# Side-chain swaps in a minibinder against L-2,4-diaminobutyric acid acetyltransferase

The target was L-2,4-diaminobutyric acid acetyltransferase from Halomonas elongata.

Target sequence: MNATTEPFTPSADLAKPSVADAVVGHEASPLFIRKPSPDDGWGIYELVKSCPPLDVNSAYAYLLLATQFRDSCAVATNEEGEIVGFVSGYVKSNAPDTYFLWQVAVGEKARGTGLARRLVEAVMTRPEMAEVHHLETTITPDNQASWGLFRRLADRWQAPLNSREYFSTDQLGGEHDPENLVRIGPFQTDQI

Starting binder sequence: LFGLTDEQSPKYKAMLVKLMDQVLDGEGTPRQIMERLLAEAPEEDRAIFRQHMDLAVKHMFNVN

Predicted complex (target, then binder):
């Protein structure tokens, strides 16, 4: 049961690209993808803050991701060292062939470059992910950008995409928007 | 992670991953699952793990 509320919702919500970024196909500055480190906390915070659909989490959440989950997360930096992309997730303990994706964020400056796909693929191709054959996440029905991303990943990975309605546990009378559990797989990470 | 020894850190991560899985599988509220997992932890680890788990539950699931 996904107890999705703000902040740090375990879903792959993406900020919508600007129309100008969507129209112009141009060469972007080089972007470098790597594992996060504890020093990235401020940069990740600033990135998420700049992505209005995403809620800003506390410094503790980013420290946790950069330390305890660093092998299953990634950041993207530009030539100035600014963090312009971030993906977080973990390998499920009860399904070790399944990666659960929490959040992917792409800054406005890096939109239209395929960075969200590149971030996810950078994680999925790591040696630590060699036994992963499925990716799961939760997506709200109206988040067209996220659905588009995961459909394209499934196509690229030559893997089926299935979804089912997923209801949050109702806590003390709270109502939450329904989410869909999206599952891509099976795939082989060496075909990514 | 702040305040965890090198021996405690992987134990805390494993507990946190179990929490995430059990929340996703609908095995209770985040608070209920946290309390069950803490009860299974070695007594000497419970206080520091609770401090970290309280923050994780609050900030990952927006629960006090």
């Amino acid at each position: 049961m996904n107890a999705t509320t703000e902040p740090f919702t375990p879903s792959a919500d993406l900020a919508k690209p600007s129309v100008a970024d969507a129209v112009v196909g141009h060469e972007a500055s080089p972007l470098f993808i790597r594992k996060p480190s504890p020093d990235d906390g401020w940069g990740i915070y600033e990135l998420v803050k700049s992505c209005p659909p995403l809620d800003v989490n506390s410094a503790y959440a980013y420290l946790l991701l950069a330390t305890q989950f660093r092998d299953s997360c990634a950041v993207a930096t530009n030539e100035e060292g600014e963090i312009v992309g971030f993906v977080s997730g973990y390998v499920k303990s009860n399904a070790p062939d399944t990666y659960f994706l929490w959040q992917v964020a792409v800054g406005e400056k890096a939109r239209g470059t395929g960075l969200a796909r590149r971030l996810v693929e950078a994680v999925m191709t790591r040696p630590e992910m060699a036994e992963v054959h499925h990716l799961e996440t939760t997506i709200t029905p109206d988040n067209q950008a996220s659905w588009g991303l995961f459909r394209r990943l499934a196509d690229r990975w030559q893997a089926p995409l299935n979804s089912r309605e997923y209801f949050s546990t109702d806590q003390l009378g709270g109502e939450h928007d329904p989410e869909n559990l999206v599952r891509i797989g099976p795939f082989q990470t060496d075909q990514i | 992670l702040f305040g965890l020894t090198d021996e405690q850190s992987p134990k805390y991560k494993a507990m946190l991953v179990k929490l995430m899985d059990q929340v996703l599988d609908g095995e209770g509220t985040p608070r209920q699952i946290m309390e069950r997992l803490l009860a299974e932890a070695p007594e000497e680890d419970r206080a520091i793990f609770r401090q970290h788990m309280d923050l994780a539950v609050k900030h990952m699931f927006n629960v006090n």

Every structure and outcome here was predicted by computation, and none was measured.

## D21E + H59L

Against the parent, here the starting design, the D21E + H59L mutant lost heavily on predicted affinity. Binder Asp21 had hydrogen-bonded to target Tyr90, Ser93 and the backbone of Ser93 and Asn94, while binder His59 had bonded to target Ser58. The mutant could not be placed reliably. Glutamate's extra length may have spoiled the first network, and leucine's side chain cannot hydrogen-bond, so either swap could have been responsible.

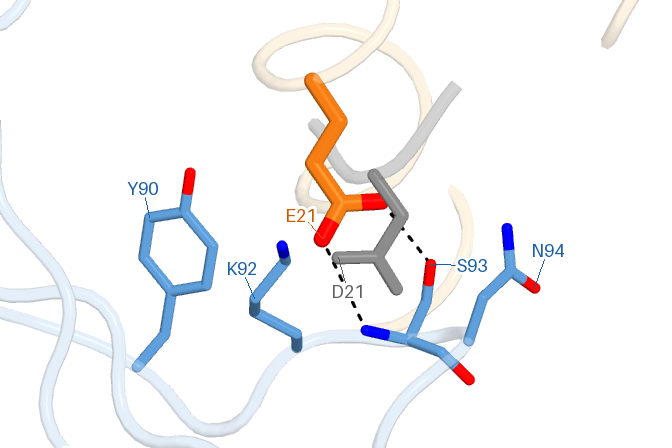
D21E, with the old side chain in gray, the new one in orange, and target Tyr90, Lys92, Ser93 and Asn94 in blue. Each close-up shows one of several predicted models, with close polar atoms joined by dashes; the text follows the consensus of the predictions, so the two can differ.

## L1V + D25V

In the L1V + D25V mutant, the binder's modelled hold on the target was essentially unchanged. Binder position 1 gave up its packing against target Leu64 and Gln68, and position 25 its hydrogen bond to target Asn94. New contacts, including binder Phe2 against target Leu64, may have compensated. The parent was kept.

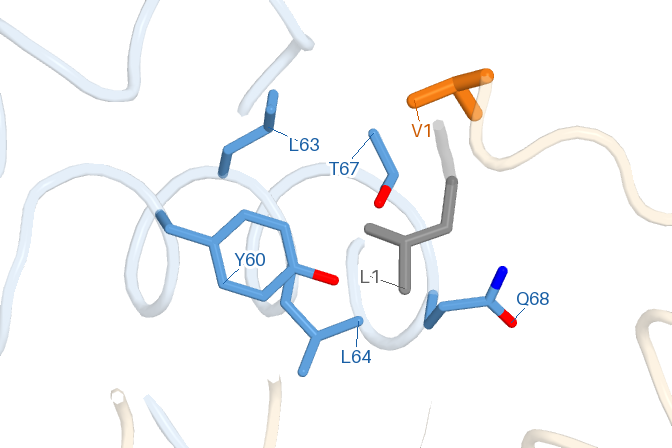
L1V beside target Leu64, Thr67 and Gln68.

## A56V + M60F

With A56V + M60F in place, predicted binding rose. In the binder's third helix, Ala56 had only grazed target Tyr60, whereas valine reached target Leu64. Binder Met60 had lain against target Phe8, Leu64 and Trp102; phenylalanine settled against Ala61, Leu65 and Trp102. A larger aliphatic group and a rigid ring probably filled this hydrophobic patch better. This mutant became the parent.

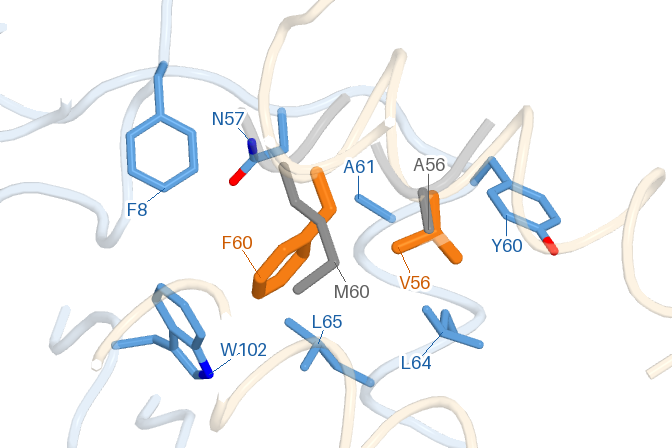
A56V and M60F among target Tyr60, Ala61, Leu64, Leu65 and Trp102.

## L24M

Against the parent, the L24M mutant lost on computed affinity. Methionine, in the binder's first helix, kept contact with target Pro10 and Phe100 but traded packing against Tyr90 for Tyr166. The backbone of binder Asp21 also lost its hydrogen bond to target Tyr90. Leucine's shape may have suited this aromatic corner better than a flexible chain, and it was retained.

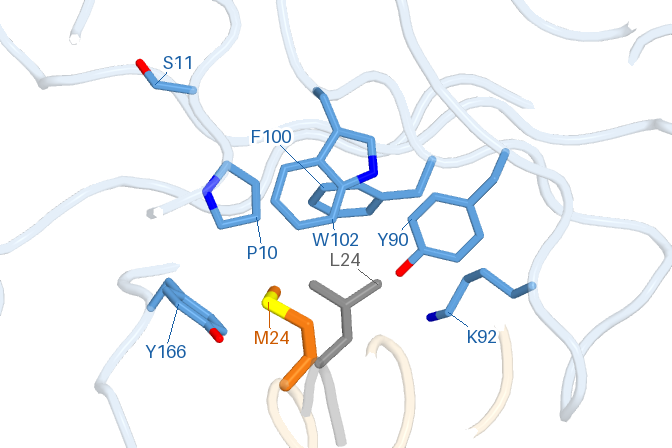
L24M near target Pro10, Tyr90, Phe100 and Tyr166.

## S9A + F61L

In the S9A + F61L mutant, the predicted hold on the target was weaker. Binder position 9 only brushed target Gln68 before and after, while position 61 lost its faint contact with target Pro10 and Trp102. Farther away, binder Asp21 stopped hydrogen-bonding to target Tyr90, suggesting an indirect cost. Neither swap was kept.

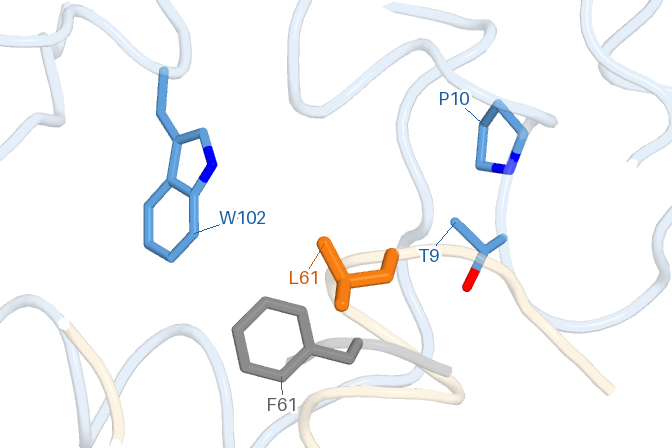
F61L near target Thr9, Pro10 and Trp102.

## L16G + D25N

With L16G + D25N in place, computed binding fell sharply. Binder Leu16 had rested against target Gln68 and Phe69, and binder Asp25 had bonded to target Asn94, but the mutant gave no dependable complex. Since position 25 had tolerated valine, glycine was the likelier culprit: it removes a hydrophobic side chain and tends to destabilize helices. The parent stayed.

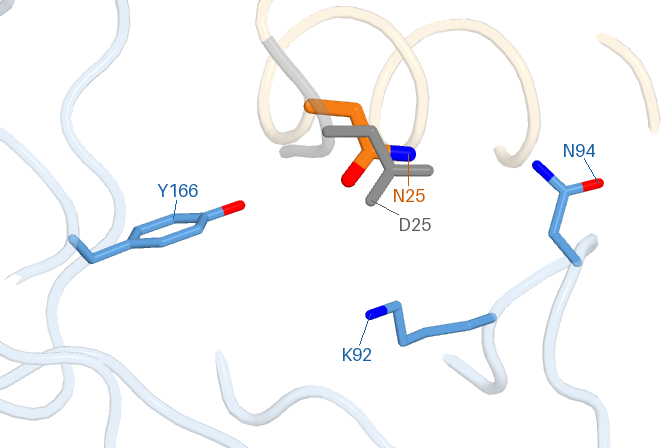
D25N beside target Lys92, Asn94 and Tyr166.

## V56W + H59L

The V56W + H59L mutant trailed the parent in predicted affinity and was dropped. Binder Trp56 reached beyond target Leu64 to Phe69 and Trp102, while position 59 exchanged its hydrogen bond to target Ser58 for packing against Tyr60. Touching more hydrophobic residues was not enough. Crowding by tryptophan, the missing bond, or both may have outweighed it.

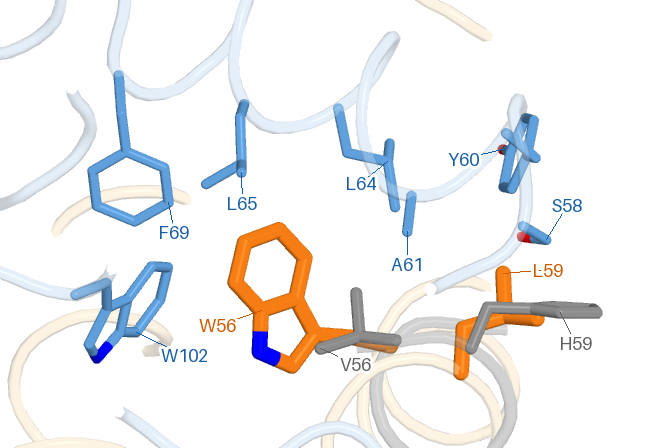
V56W and H59L with target Ser58, Tyr60, Leu64, Phe69 and Trp102.

## V17S

In the V17S mutant, the binder's modelled hold was stronger. Binder Val17 had pressed against target Phe69, Tyr90 and Ser93, which serine only skimmed, and the backbone of binder Met20 gained a hydrogen bond to target Tyr90. The smaller side chain may have let the first helix seat more comfortably. V17S was carried into the parent.

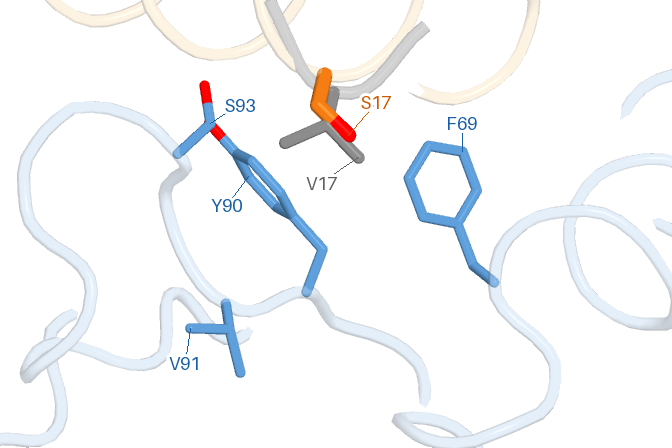
V17S facing target Phe69, Tyr90 and Ser93.

## K13L

With K13L in place, predicted binding fell. Binder Lys13 had lain along target Gln68 and Phe69 and hydrogen-bonded to the Gln68 backbone. Leucine retained only the packing against Gln68, and the binder shifted on the target. A polar side chain here probably helped hold the helix in position, so losing it was costly. The swap was discarded.

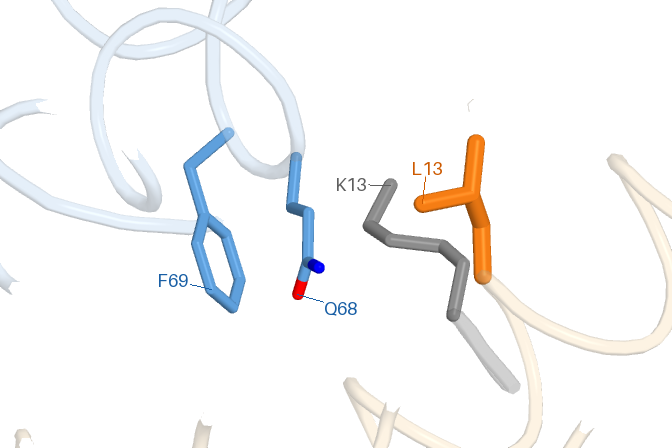
K13L beside target Gln68 and Phe69.

## K13S + V23T

Against the parent, the K13S + V23T mutant roughly tied on computed affinity. Binder Ser13 lost lysine's packing but still hydrogen-bonded to target Gln68, and position 23 stayed at the fringe of target Tyr166 and Thr169. Set beside K13L, this suggested that hydrogen bonding mattered more than bulk at position 13, although new contacts with target Asp170 and Leu172 blurred the comparison. The parent was unchanged.

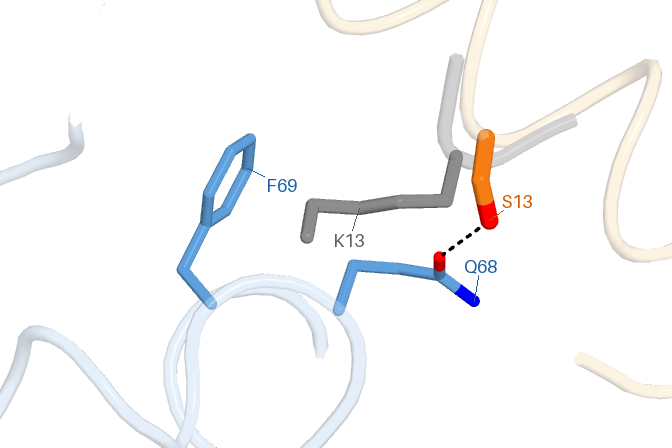
K13S beside target Gln68 and Phe69.

## Y12F + K13H

In the Y12F + K13H mutant, the predicted grip on the target was stronger. Binder Phe12 leaned on target Gln68, which tyrosine had hardly reached. Binder His13 preserved lysine's contacts and added a hydrogen bond from its own backbone to that glutamine, and binder Ser9 bonded to it too. Fuller engagement of target Gln68 plausibly explained the gain, though neither swap could be credited alone. Both entered the parent.

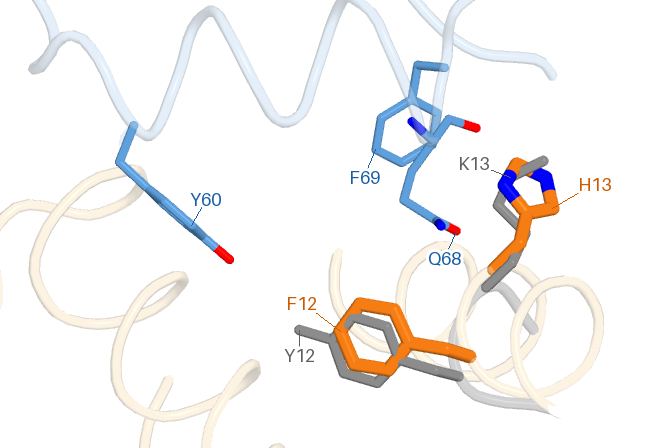
Y12F and K13H with target Tyr60, Gln68 and Phe69.

## L24I + L55G

With L24I + L55G in place, modelled binding fell. Binder Ile24 reproduced leucine's contacts with target Tyr90, Phe100 and Tyr166, but binder Gly55 largely let go of target Tyr60. Hydrogen bonding to target Gln68 also thinned. Lost packing and a looser third helix made glycine the more likely cause, without clearing isoleucine. Both leucines stayed.

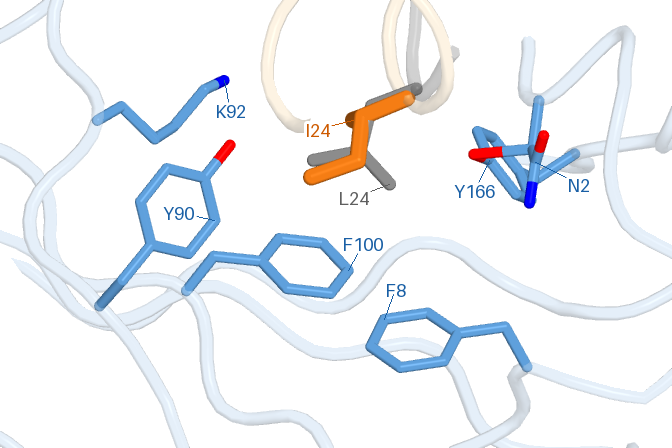
L24I near target Tyr90, Phe100 and Tyr166.

## L16K + F60W

The L16K + F60W mutant fell far behind the parent in predicted affinity and was rejected. Binder Leu16 had covered target Leu64, Gln68 and Phe69, and binder Phe60 had nestled among target Phe8, Ala61, Leu64, Leu65 and Trp102. No trustworthy bound arrangement emerged. Lysine may have buried a charge against a greasy surface, and tryptophan may have overfilled its pocket.

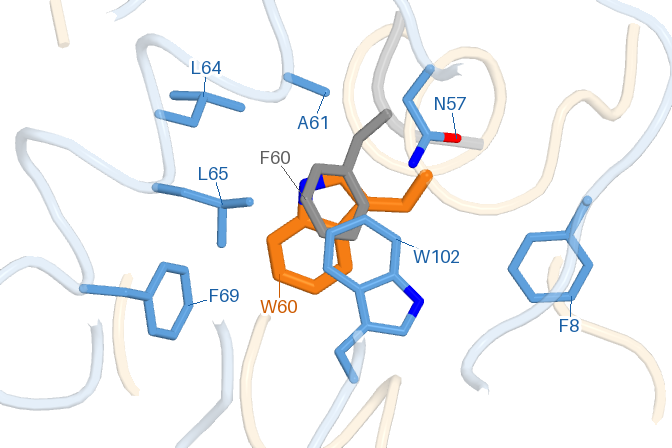
F60W among target Phe8, Ala61, Leu64, Leu65 and Trp102.

## H13K + F60M

In the H13K + F60M mutant, the computed hold on the target was much weaker. Both swaps restored starting residues. Binder Lys13 touched target Gln68 and Phe69 but this time made no hydrogen bond, and binder Met60 kept only target Leu65 and Trp102 from phenylalanine's pocket. Weakening a polar anchor and a hydrophobic one together probably explained the size of the loss. The parent stood.

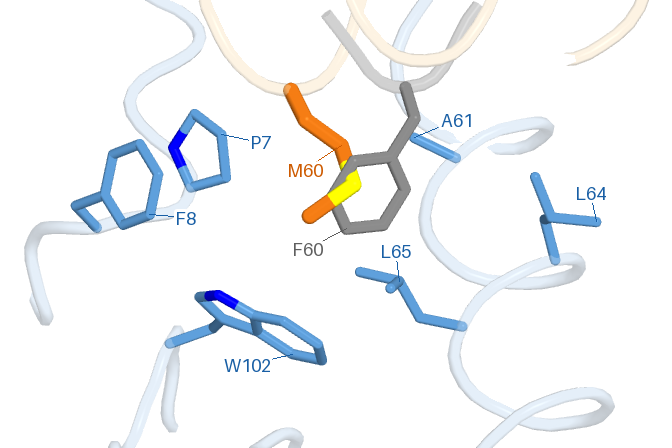
F60M with target Phe8, Ala61, Leu64, Leu65 and Trp102.

## V23F + F60M

With V23F + F60M in place, predicted binding dropped. Even as phenylalanine, binder position 23 scarcely met target Tyr166. Binder Met60 again covered only part of the pocket, now target Ala61 and Leu64, and binder Val56 lost contact with that leucine. The repeated pattern argued for phenylalanine at position 60, although F60M was never tested alone. Neither swap was adopted.

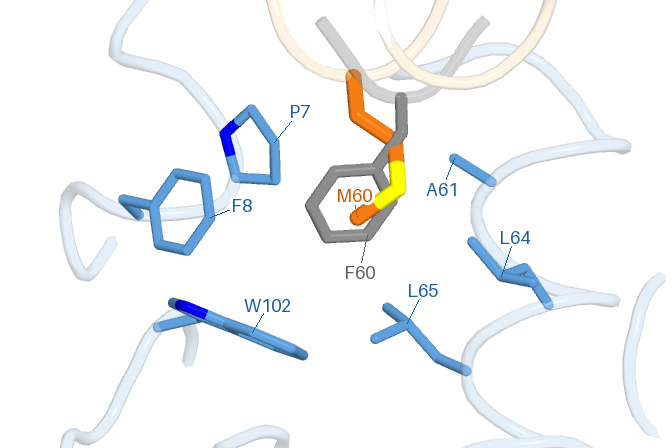
F60M near target Ala61, Leu64, Leu65 and Trp102.

## M20L + D21L

Against the parent, the M20L + D21L mutant lost badly on modelled affinity and was set aside. Binder Met20 had spanned target Phe69, Tyr90 and Trp102, next to the polar network of binder Asp21. The mutant's placement was too uncertain to interpret, but a leucine side chain could not have supplied aspartate's hydrogen bonds. Both mutants lacking Asp21 thus fared very poorly, each with a second swap that might have contributed.

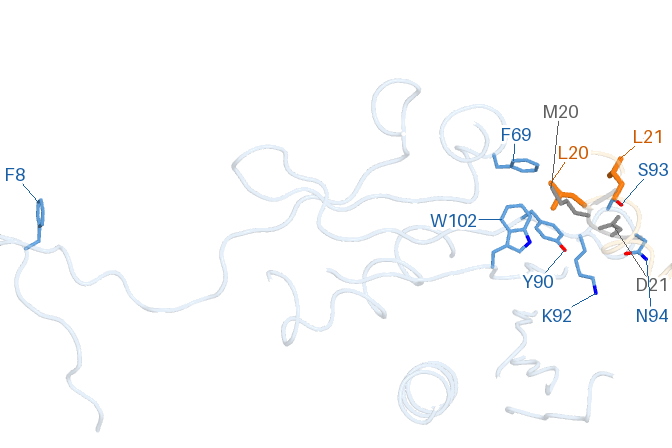
M20L and D21L with target Phe69, Tyr90, Ser93, Asn94 and Trp102.

## V56A

In the V56A mutant, the binder's predicted hold was weaker. Valine had sat against target Tyr60 and Leu64, which alanine could hardly reach, and binder Met20 lost contact with target Phe69. This single reversal showed that valine contributed in its own right, probably by filling a small hydrophobic gap. Valine remained in the parent.

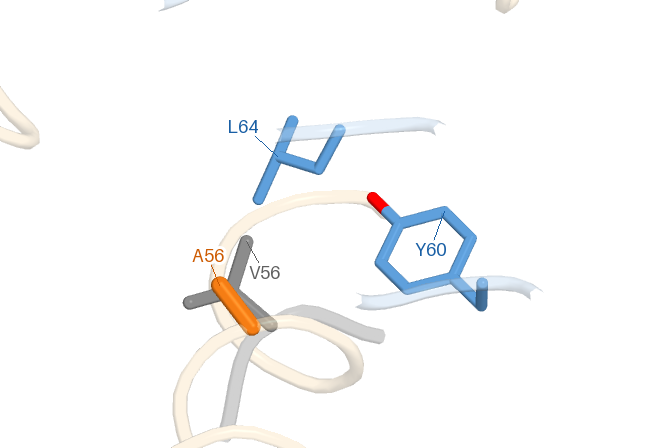
V56A beside target Tyr60 and Leu64.

## F12I

With F12I in place, computed binding stayed about level. Isoleucine lay against target Gln68 as phenylalanine had, suggesting that binder position 12 did not need a ring. Binder His13 and Leu16 lost packing against that glutamine, perhaps offset by binder Leu24 and Phe61 meeting target Trp102. The parent was retained.

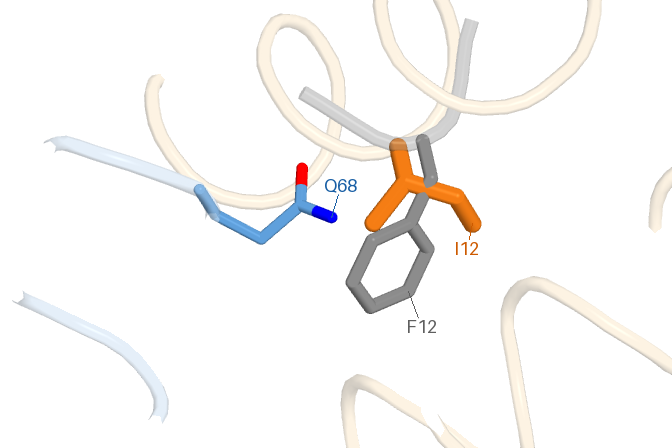
F12I beside target Gln68.

## Y12F + K13H + V17S + A56V + M60F

The best design carried these five swaps. It was predicted to bind far better than the starting design, and its interface was modelled with confidence.

Final binder sequence: LFGLTDEQSPKFHAMLSKLMDQVLDGEGTPRQIMERLLAEAPEEDRAIFRQHMDLVVKHFFNVN

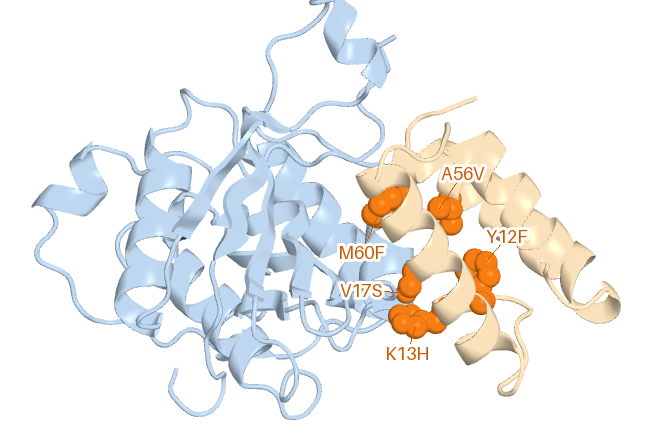
The whole final complex, with the target in pale blue, the binder in pale orange, and side chains that differ from the start as orange spheres.

## What this target wanted from a binder

On the binder's third helix, the predictions favored hydrophobic side chains of well-matched size. Phe60 filled the pocket formed by target Phe8, Ala61, Leu64, Leu65 and Trp102. Binder Val56 and Leu55 covered the neighboring surface around target Tyr60, and binder His59 added a hydrogen bond to target Ser58.

On the first helix, they favored polar anchors alongside nonpolar packing. Binder Asp21 supplied a short carboxylate for target Tyr90, Ser93 and Asn94. Target Gln68 was best served by a hydrogen-bonding residue at binder position 13, histidine in the best design, with a hydrophobic neighbor at 12. Binder Leu16, Met20 and Leu24 covered the largely aromatic surface of target Phe69, Tyr90, Phe100 and Trp102, while binder position 17 did better with a small serine than with valine.

Binder positions 1, 23 and 25 appeared more forgiving. The predictions disfavored leucine at binder position 13, methionine at 24 and alanine at 56. With less certainty, because the swaps came in pairs, they also argued against replacing Asp21 or His59, putting glycine at 16 or 55, placing a charge at 16, returning to methionine at 60, or enlarging 56 or 60 to tryptophan.